# Redesigning a nanobody against dynein light chain

The target is a dynein light chain from leotiomyceta fungi: MADKGSAEAPREAKLEAQIKSADMTDDMQQEVIEVAQEAMGRFTIEKDIAQQIKKTFDERKGPTWHCIVGRNFGSFVTHETKHFIYFYLGHCAILLFKTQ

The starting binder is a nanobody of 121 residues: EVQLLESGGGEVQPGGSLRLSCAASGFTLDNRFLHWYRQAPGKQREWVSTIWRDDDTSYASSVKGRFTISRDNAKNTLYLQMSSLRAEDTAVYYCAKLMKNKETWVFKLYWGQGTLVTVKP

The site on the target has three main parts: an N-terminal stretch running to Glu16, a short strand from Ala17 to Ile19, and a helix from Asp26 to Glu38 that is rich in acidic residues.

All the structures and changes in binding described here come from computation, with nothing measured in a lab. Each round makes one or more swaps in the current lead, the best design up to that point. Residues are numbered sequentially along each chain, without an antibody numbering scheme.

## R32A and L109M

What happens if binder Arg32 in CDR1 becomes alanine and Leu109 in CDR3 becomes methionine? The starting design has no reliable pose, so neither has known partners. The pair ranks worse. Its pose is also uncertain, leaving no contacts to explain why.

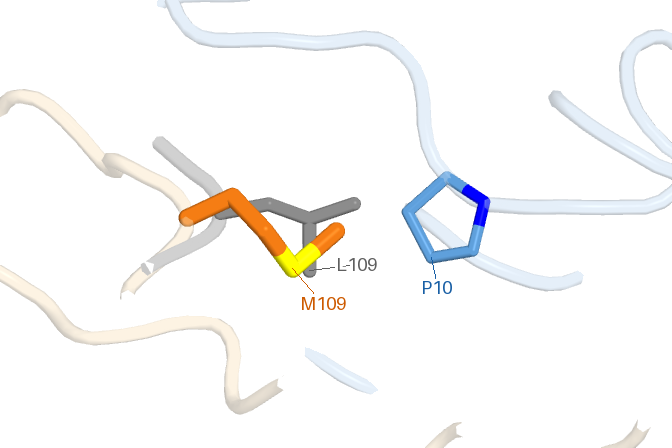
L109M near target Pro10, with the old binder laid onto the new pose, the old side chain gray, the new one orange and target residues blue. These views use one predicted model apiece and draw its polar contacts as dashes; the description keeps to bonds found in a majority of the models.

## R53A

Can the binder spare Arg53 in CDR2, whose partners are equally unknown? With alanine there, it is expected to be a weaker binder, and it still cannot be placed with confidence.

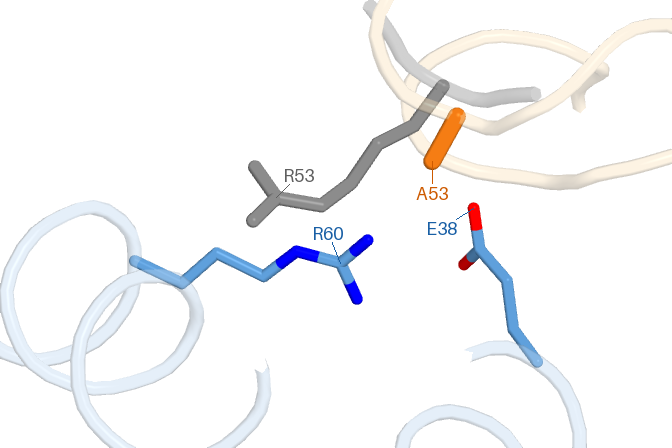
R53A near target Glu38 and Arg60, with the old binder laid onto the new pose.

## S58T

Does it matter if binder Ser58, another unplaced CDR2 residue, gains a methyl group? The threonine version ranks better and becomes the current lead. A pose now emerges, with Thr58 just grazing target Glu38, though so light a touch hardly explains the gain.

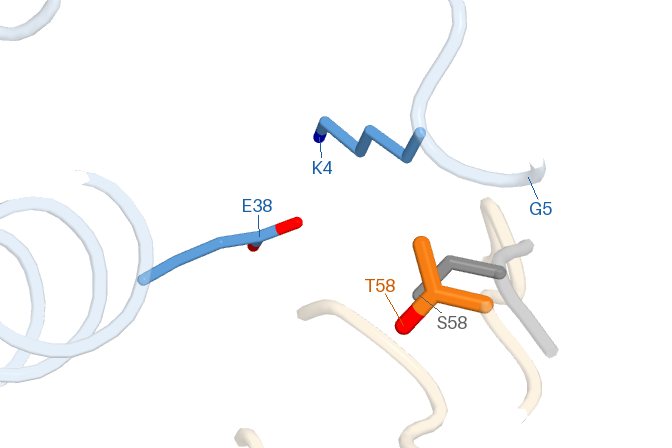
S58T with target Lys4, Gly5 and Glu38.

## R32Y, F33M and Y59E

Binder Arg32 now forms a salt bridge with target Asp27, Phe33 rests on target Glu31 and Glu34, and Tyr59 in CDR2 has no steady partner. How do tyrosine, methionine and glutamate fare in their places? They rank worse, and the pose becomes uncertain. Losing a positive charge and adding a negative one may suit the acidic helix poorly.

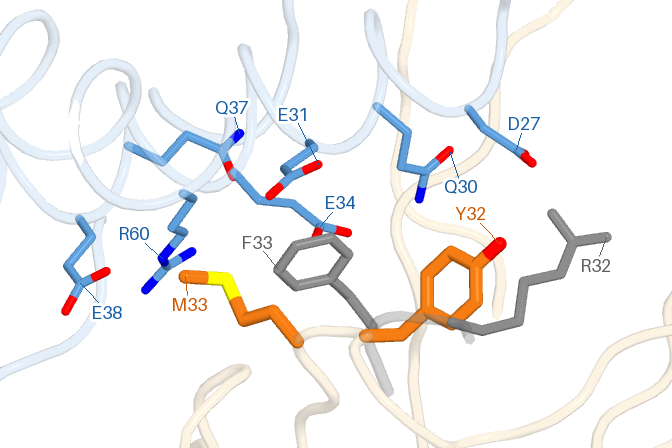
F33M and R32Y beside target residues including Asp27, Glu31 and Glu34.

## D56E and T58D

What about lengthening binder Asp56, which holds nothing steadily, while aspartate replaces Thr58 beside target Glu38? This design ranks far worse and has no reliable pose. Repulsion between the new aspartate and Glu38 is plausible, though the two swaps cannot be separated.

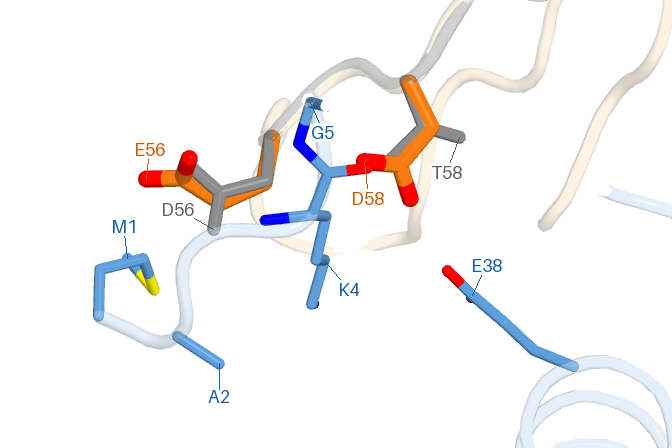
T58D and D56E laid onto the earlier pose, near target Lys4, Gly5 and Glu38.

## L109E

Binder Leu109 lies against target Lys14. Would glutamate suit that neighbor? The result is predicted to be a far weaker binder, with no dependable pose. Despite the nearby lysine, the position may need a nonpolar surface more than a charge.

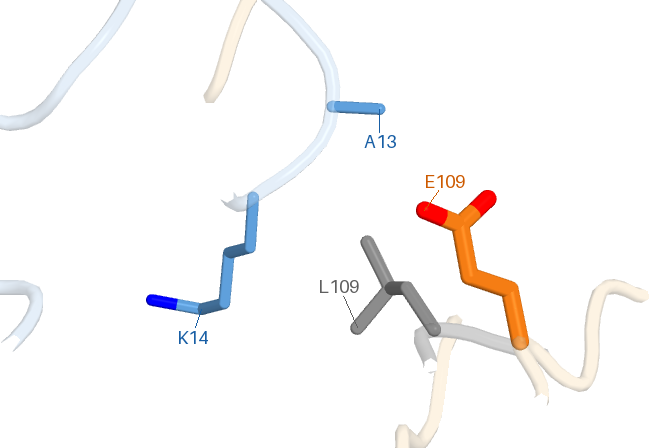
L109E laid onto the earlier pose, with target Ala13 and Lys14.

## L29I and W105N

Binder Leu29 in CDR1 has no steady contact, while Trp105 in CDR3 leans on target Ile19 and shares a backbone hydrogen bond with it. What do isoleucine and asparagine do here? Together they rank far better and give the new lead.

Asn105 keeps both interactions with Ile19, while the pose shifts and binder Trp52 leaves target Glu38. These contacts do not explain the gain, and neither swap can claim it alone.

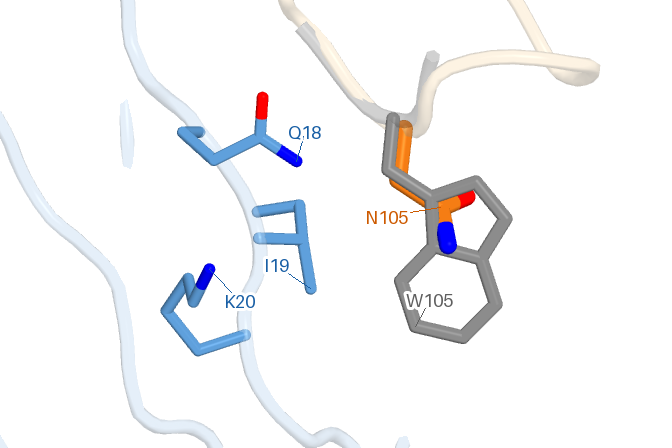
W105N with target Gln18, Ile19 and Lys20.

## N105Y

Can tyrosine take over from binder Asn105 against target Ile19? It ranks far worse. The local contacts survive, but binder Lys102 loses its salt bridge to target Asp26. A bulky ring here may disturb the rest of CDR3, which would also fit the previous round.

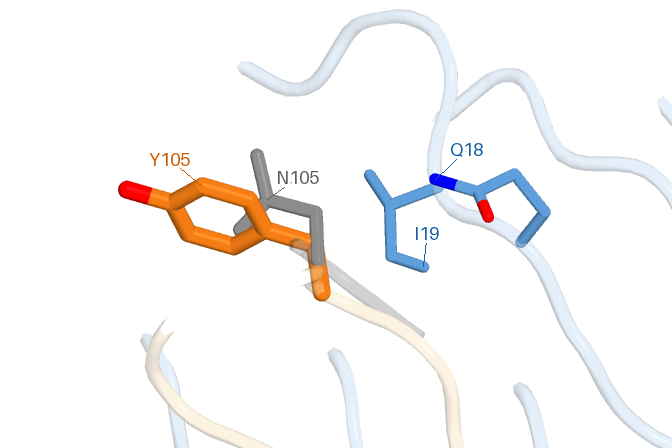
N105Y with target Gln18 and Ile19.

## F107W

Binder Phe107 in CDR3 pairs its backbone with target Ala17 and nestles against Ile19, Gln29, Gln30 and Ile33. What does the larger tryptophan bring? The ranking is about the same, so the lead keeps phenylalanine. Trp107 adds contact with target Asp26 and a hydrogen bond to Gln29, but binder Leu98 loses its backbone hydrogen bond to target Gln30, perhaps canceling the benefit.

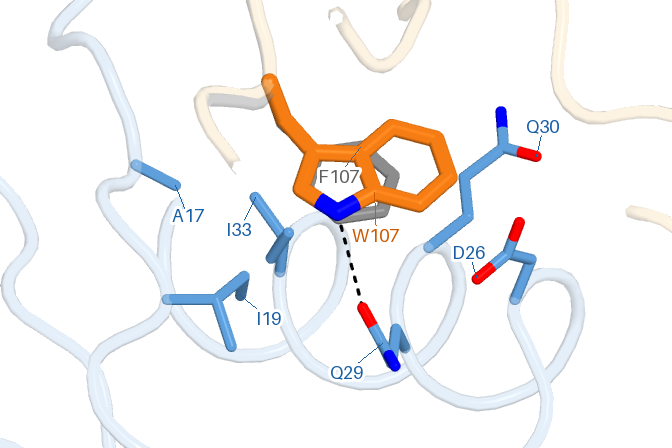
F107W with target Ala17, Ile19, Asp26, Gln29, Gln30 and Ile33.

## H35K and L98G

Binder His35 in CDR1 hydrogen-bonds to target Glu34, and Leu98 in CDR3 covers target Ile33 and Glu34 while its backbone holds Gln30. Will lysine and glycine serve instead? The pair ranks worse.

The pose shifts, Lys35 bonds to target Gln37, and Gly98 keeps only the backbone bond. Contacts form elsewhere, but binder Asn105 and Phe107 stop packing against target Ile19. The lost nonpolar contact probably contributes.

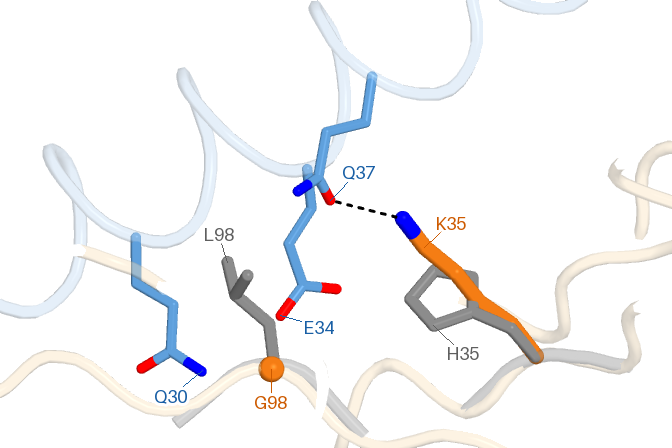
L98G and H35K with target Gln30, Glu34 and Gln37, the old binder laid onto the new pose.

## V106T, F107W and K108N

Binder Val106 and Lys108 both touch target Glu16, flanking Phe107 in its seat between strand and helix. What if tryptophan comes with threonine and asparagine as neighbors? The trio is expected to bind more strongly and becomes the current lead.

Thr106 extends to target Gln18, Asn108 hydrogen-bonds to target Glu16, and Trp107 again adds target Asp26 and the bond to Gln29. Other contacts come and go. Since F107W alone made little difference, one or both neighbors probably matter, possibly in concert with it.

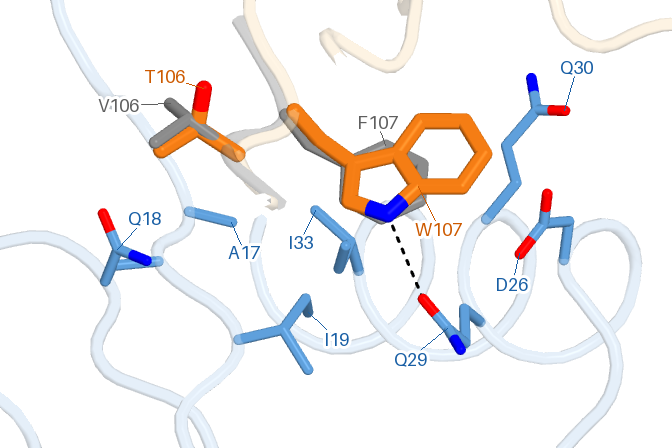
F107W and V106T among target residues including Gln18, Ile19, Asp26 and Gln29.

## R32G and L109F

Binder Arg32 now has no steady partner, and Leu109 only brushes target Ala13. Are they free to become glycine and phenylalanine? The design ranks far worse. In a shifted pose, Phe109 merely skims target Leu15 and Gln37, and the binder's framework loses contacts with target Arg11 and Ala13. Glycine may also loosen CDR1.

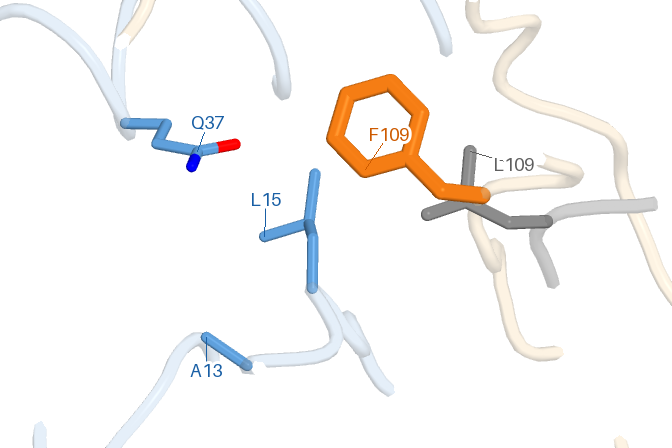
L109F with target Ala13, Leu15 and Gln37.

## T58A and T106V

Binder Thr58 sits against target Glu38, and Thr106 against target Glu16 and Gln18. Can nonpolar residues stand in for them? The prediction is a far weaker binder. The pose moves, Ala58 trades target Glu38 for a faint touch on Ala7, and Val106 loses target Gln18. At least one threonine seems to matter on this polar surface.

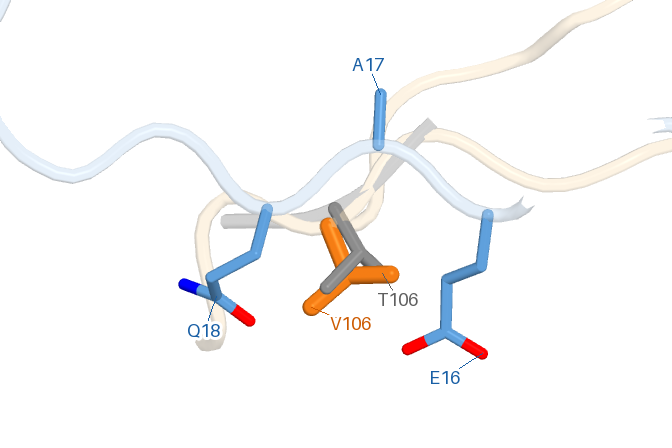
T106V with target Glu16, Ala17 and Gln18.

## W107Y

Binder Trp107 spans the target's strand and helix and hydrogen-bonds to Gln29. Could tyrosine, another polar aromatic, do that job? It ranks far worse. Tyr107 keeps the backbone pairing but loses target Asp26 and Gln29 as the pose shifts. Tryptophan's broader ring and the placement of its NH likely fit better.

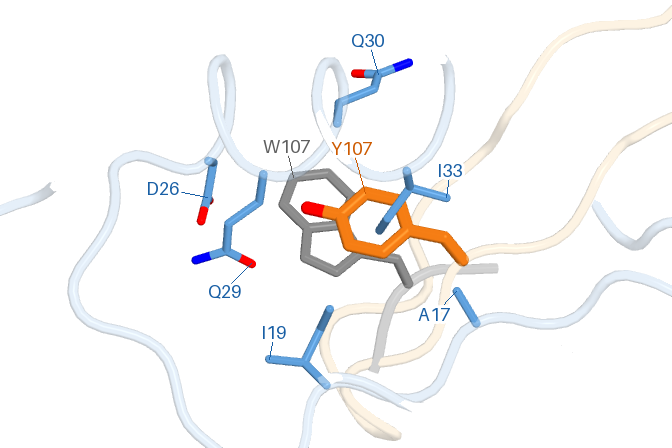
W107Y with target Ala17, Ile19, Asp26, Gln29, Gln30 and Ile33.

## L109W

How does tryptophan do in place of binder Leu109, which scarcely reaches target Ala13? It ranks worse. Trp109 meets target Lys14 and Gln37 and bonds to the backbone of Leu15, but the pose shifts, pulling binder Trp47 off target Arg11 and Trp52 off target Glu38. Making room for the ring may cost more than its contacts return.

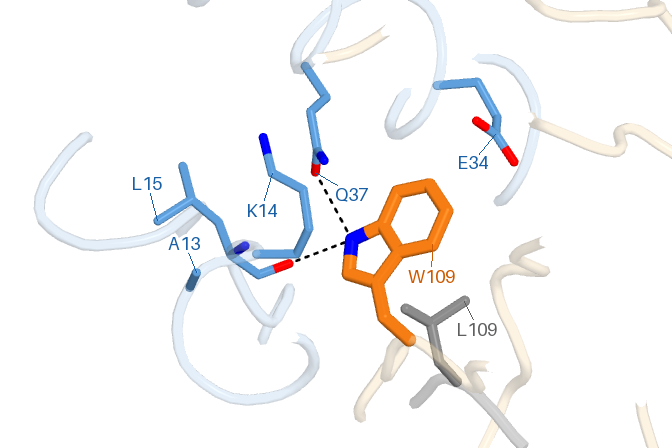
L109W with target Ala13, Lys14, Leu15, Glu34 and Gln37.

## R32Y and H35G

What if the binder's unpartnered Arg32 becomes tyrosine while His35, bonded to target Glu34, becomes glycine? Binding is expected to be far weaker. Tyr32 finds target Gln30 in an altered pose, but Gly35 holds nothing steadily. The missing bond to Glu34 is one likely contributor.

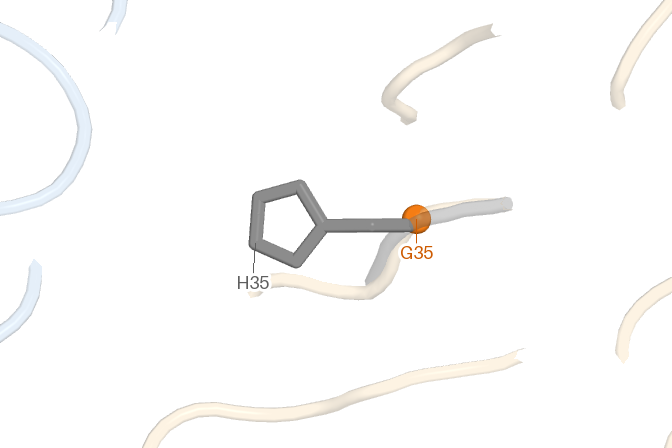
H35G with the old binder laid onto the new pose and no target residue close enough to draw.

## H35R and W107M

Might arginine replace binder His35 at target Glu34, with methionine taking Trp107's place between strand and helix? This pair ranks far worse. The pose shifts, Arg35 engages target Gln37 instead, and Met107 loses target Asp26 and the hydrogen bond to Gln29. Either loss could be responsible.

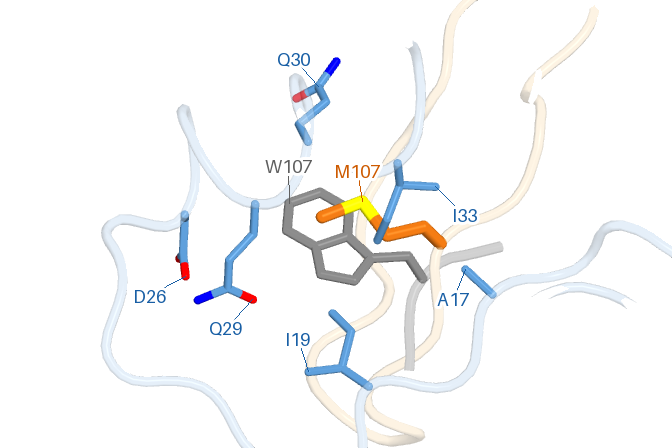
W107M with target Ala17, Ile19, Asp26, Gln29, Gln30 and Ile33.

## L98H

Binder Leu98 lies across target Gln30, Ile33 and Glu34. Does histidine suit this partly polar patch? The swap ranks worse. His98 gains a hydrogen bond to Glu34 but gives up Gln30 and Ile33, suggesting that nonpolar coverage is worth more here.

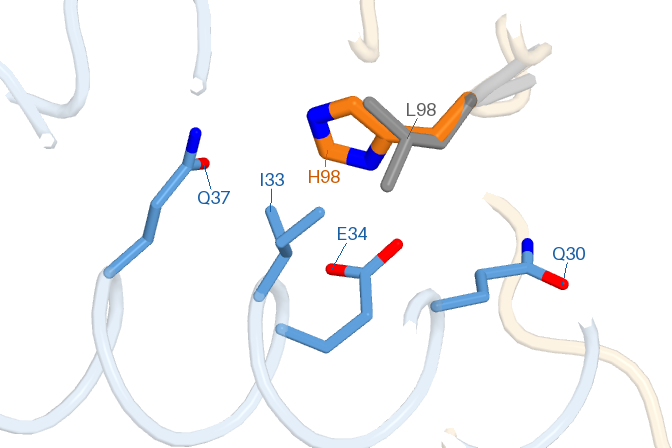
L98H with target Gln30, Ile33, Glu34 and Gln37.

## F33S and L109Y

Binder Phe33 rests on target Glu31 and Glu34, while Leu109 still just grazes target Ala13. What comes of serine and tyrosine? The design ranks better and takes the lead.

Ser33 hydrogen-bonds to target Gln30 and Glu34, and Tyr109 settles against target Leu15 and Gln37, bonding to the latter. As the pose shifts, the binder's framework trades contacts at target Arg11 and Ala13 for Leu15 and Glu38. Both new hydroxyls plausibly suit the polar helix, but neither swap is tested alone.

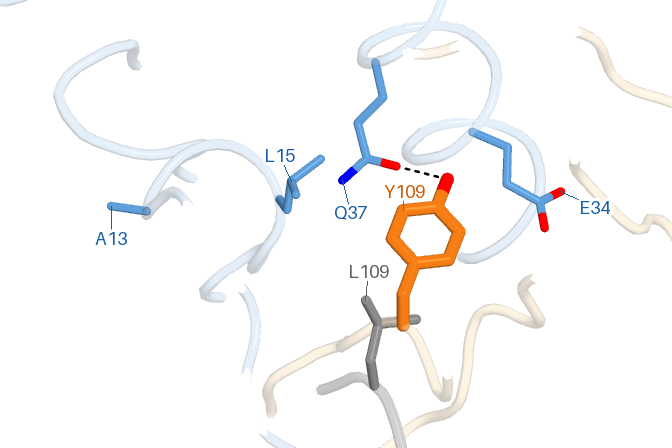
L109Y with target Ala13, Leu15, Glu34 and Gln37.

## The best design

That last lead is the best overall: EVQLLESGGGEVQPGGSLRLSCAASGFTIDNRSLHWYRQAPGKQREWVSTIWRDDDTTYASSVKGRFTISRDNAKNTLYLQMSSLRAEDTAVYYCAKLMKNKETNTWNYYWGQGTLVTVKP

It carries L29I, F33S, S58T, W105N, V106T, F107W, K108N and L109Y. It ranks far better than the start, and its interface is predicted with confidence.

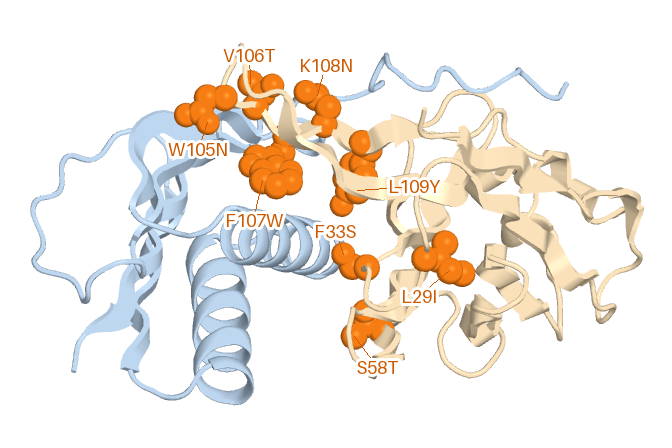
The final complex, with the target pale blue, the binder pale orange and side chains that differ from the start as orange spheres.

## What this target wants

The predictions favor a CDR3 that pairs with the target's strand, joining the backbones of binder positions 105 and 107 to target Ile19 and Ala17. They favor tryptophan at 107, reaching across to the helix, among modest polar residues: Asn105, Thr106 and Asn108. Binder Leu98 supplies nonpolar cover for target Ile33.

Along the helix, the favored binder offers hydrogen bonds: Ser33 and His35 to target Glu34, Tyr109 to target Gln37, and Thr58 to target Glu38. Its Lys100 and Arg53 form salt bridges with target Asp26 and Asp27. Several of the favored residues arrive together, so their individual worth is uncertain.

Single swaps in the binder argue against alanine at 53, histidine at 98, tyrosine at 105 or 107, and glutamate or tryptophan at 109. Combined swaps suggest, less firmly, keeping Arg32 and His35 and avoiding extra acids in CDR2. Extra contacts at one position are not enough to improve the prediction, so each side chain has to be judged along with what it changes across the interface.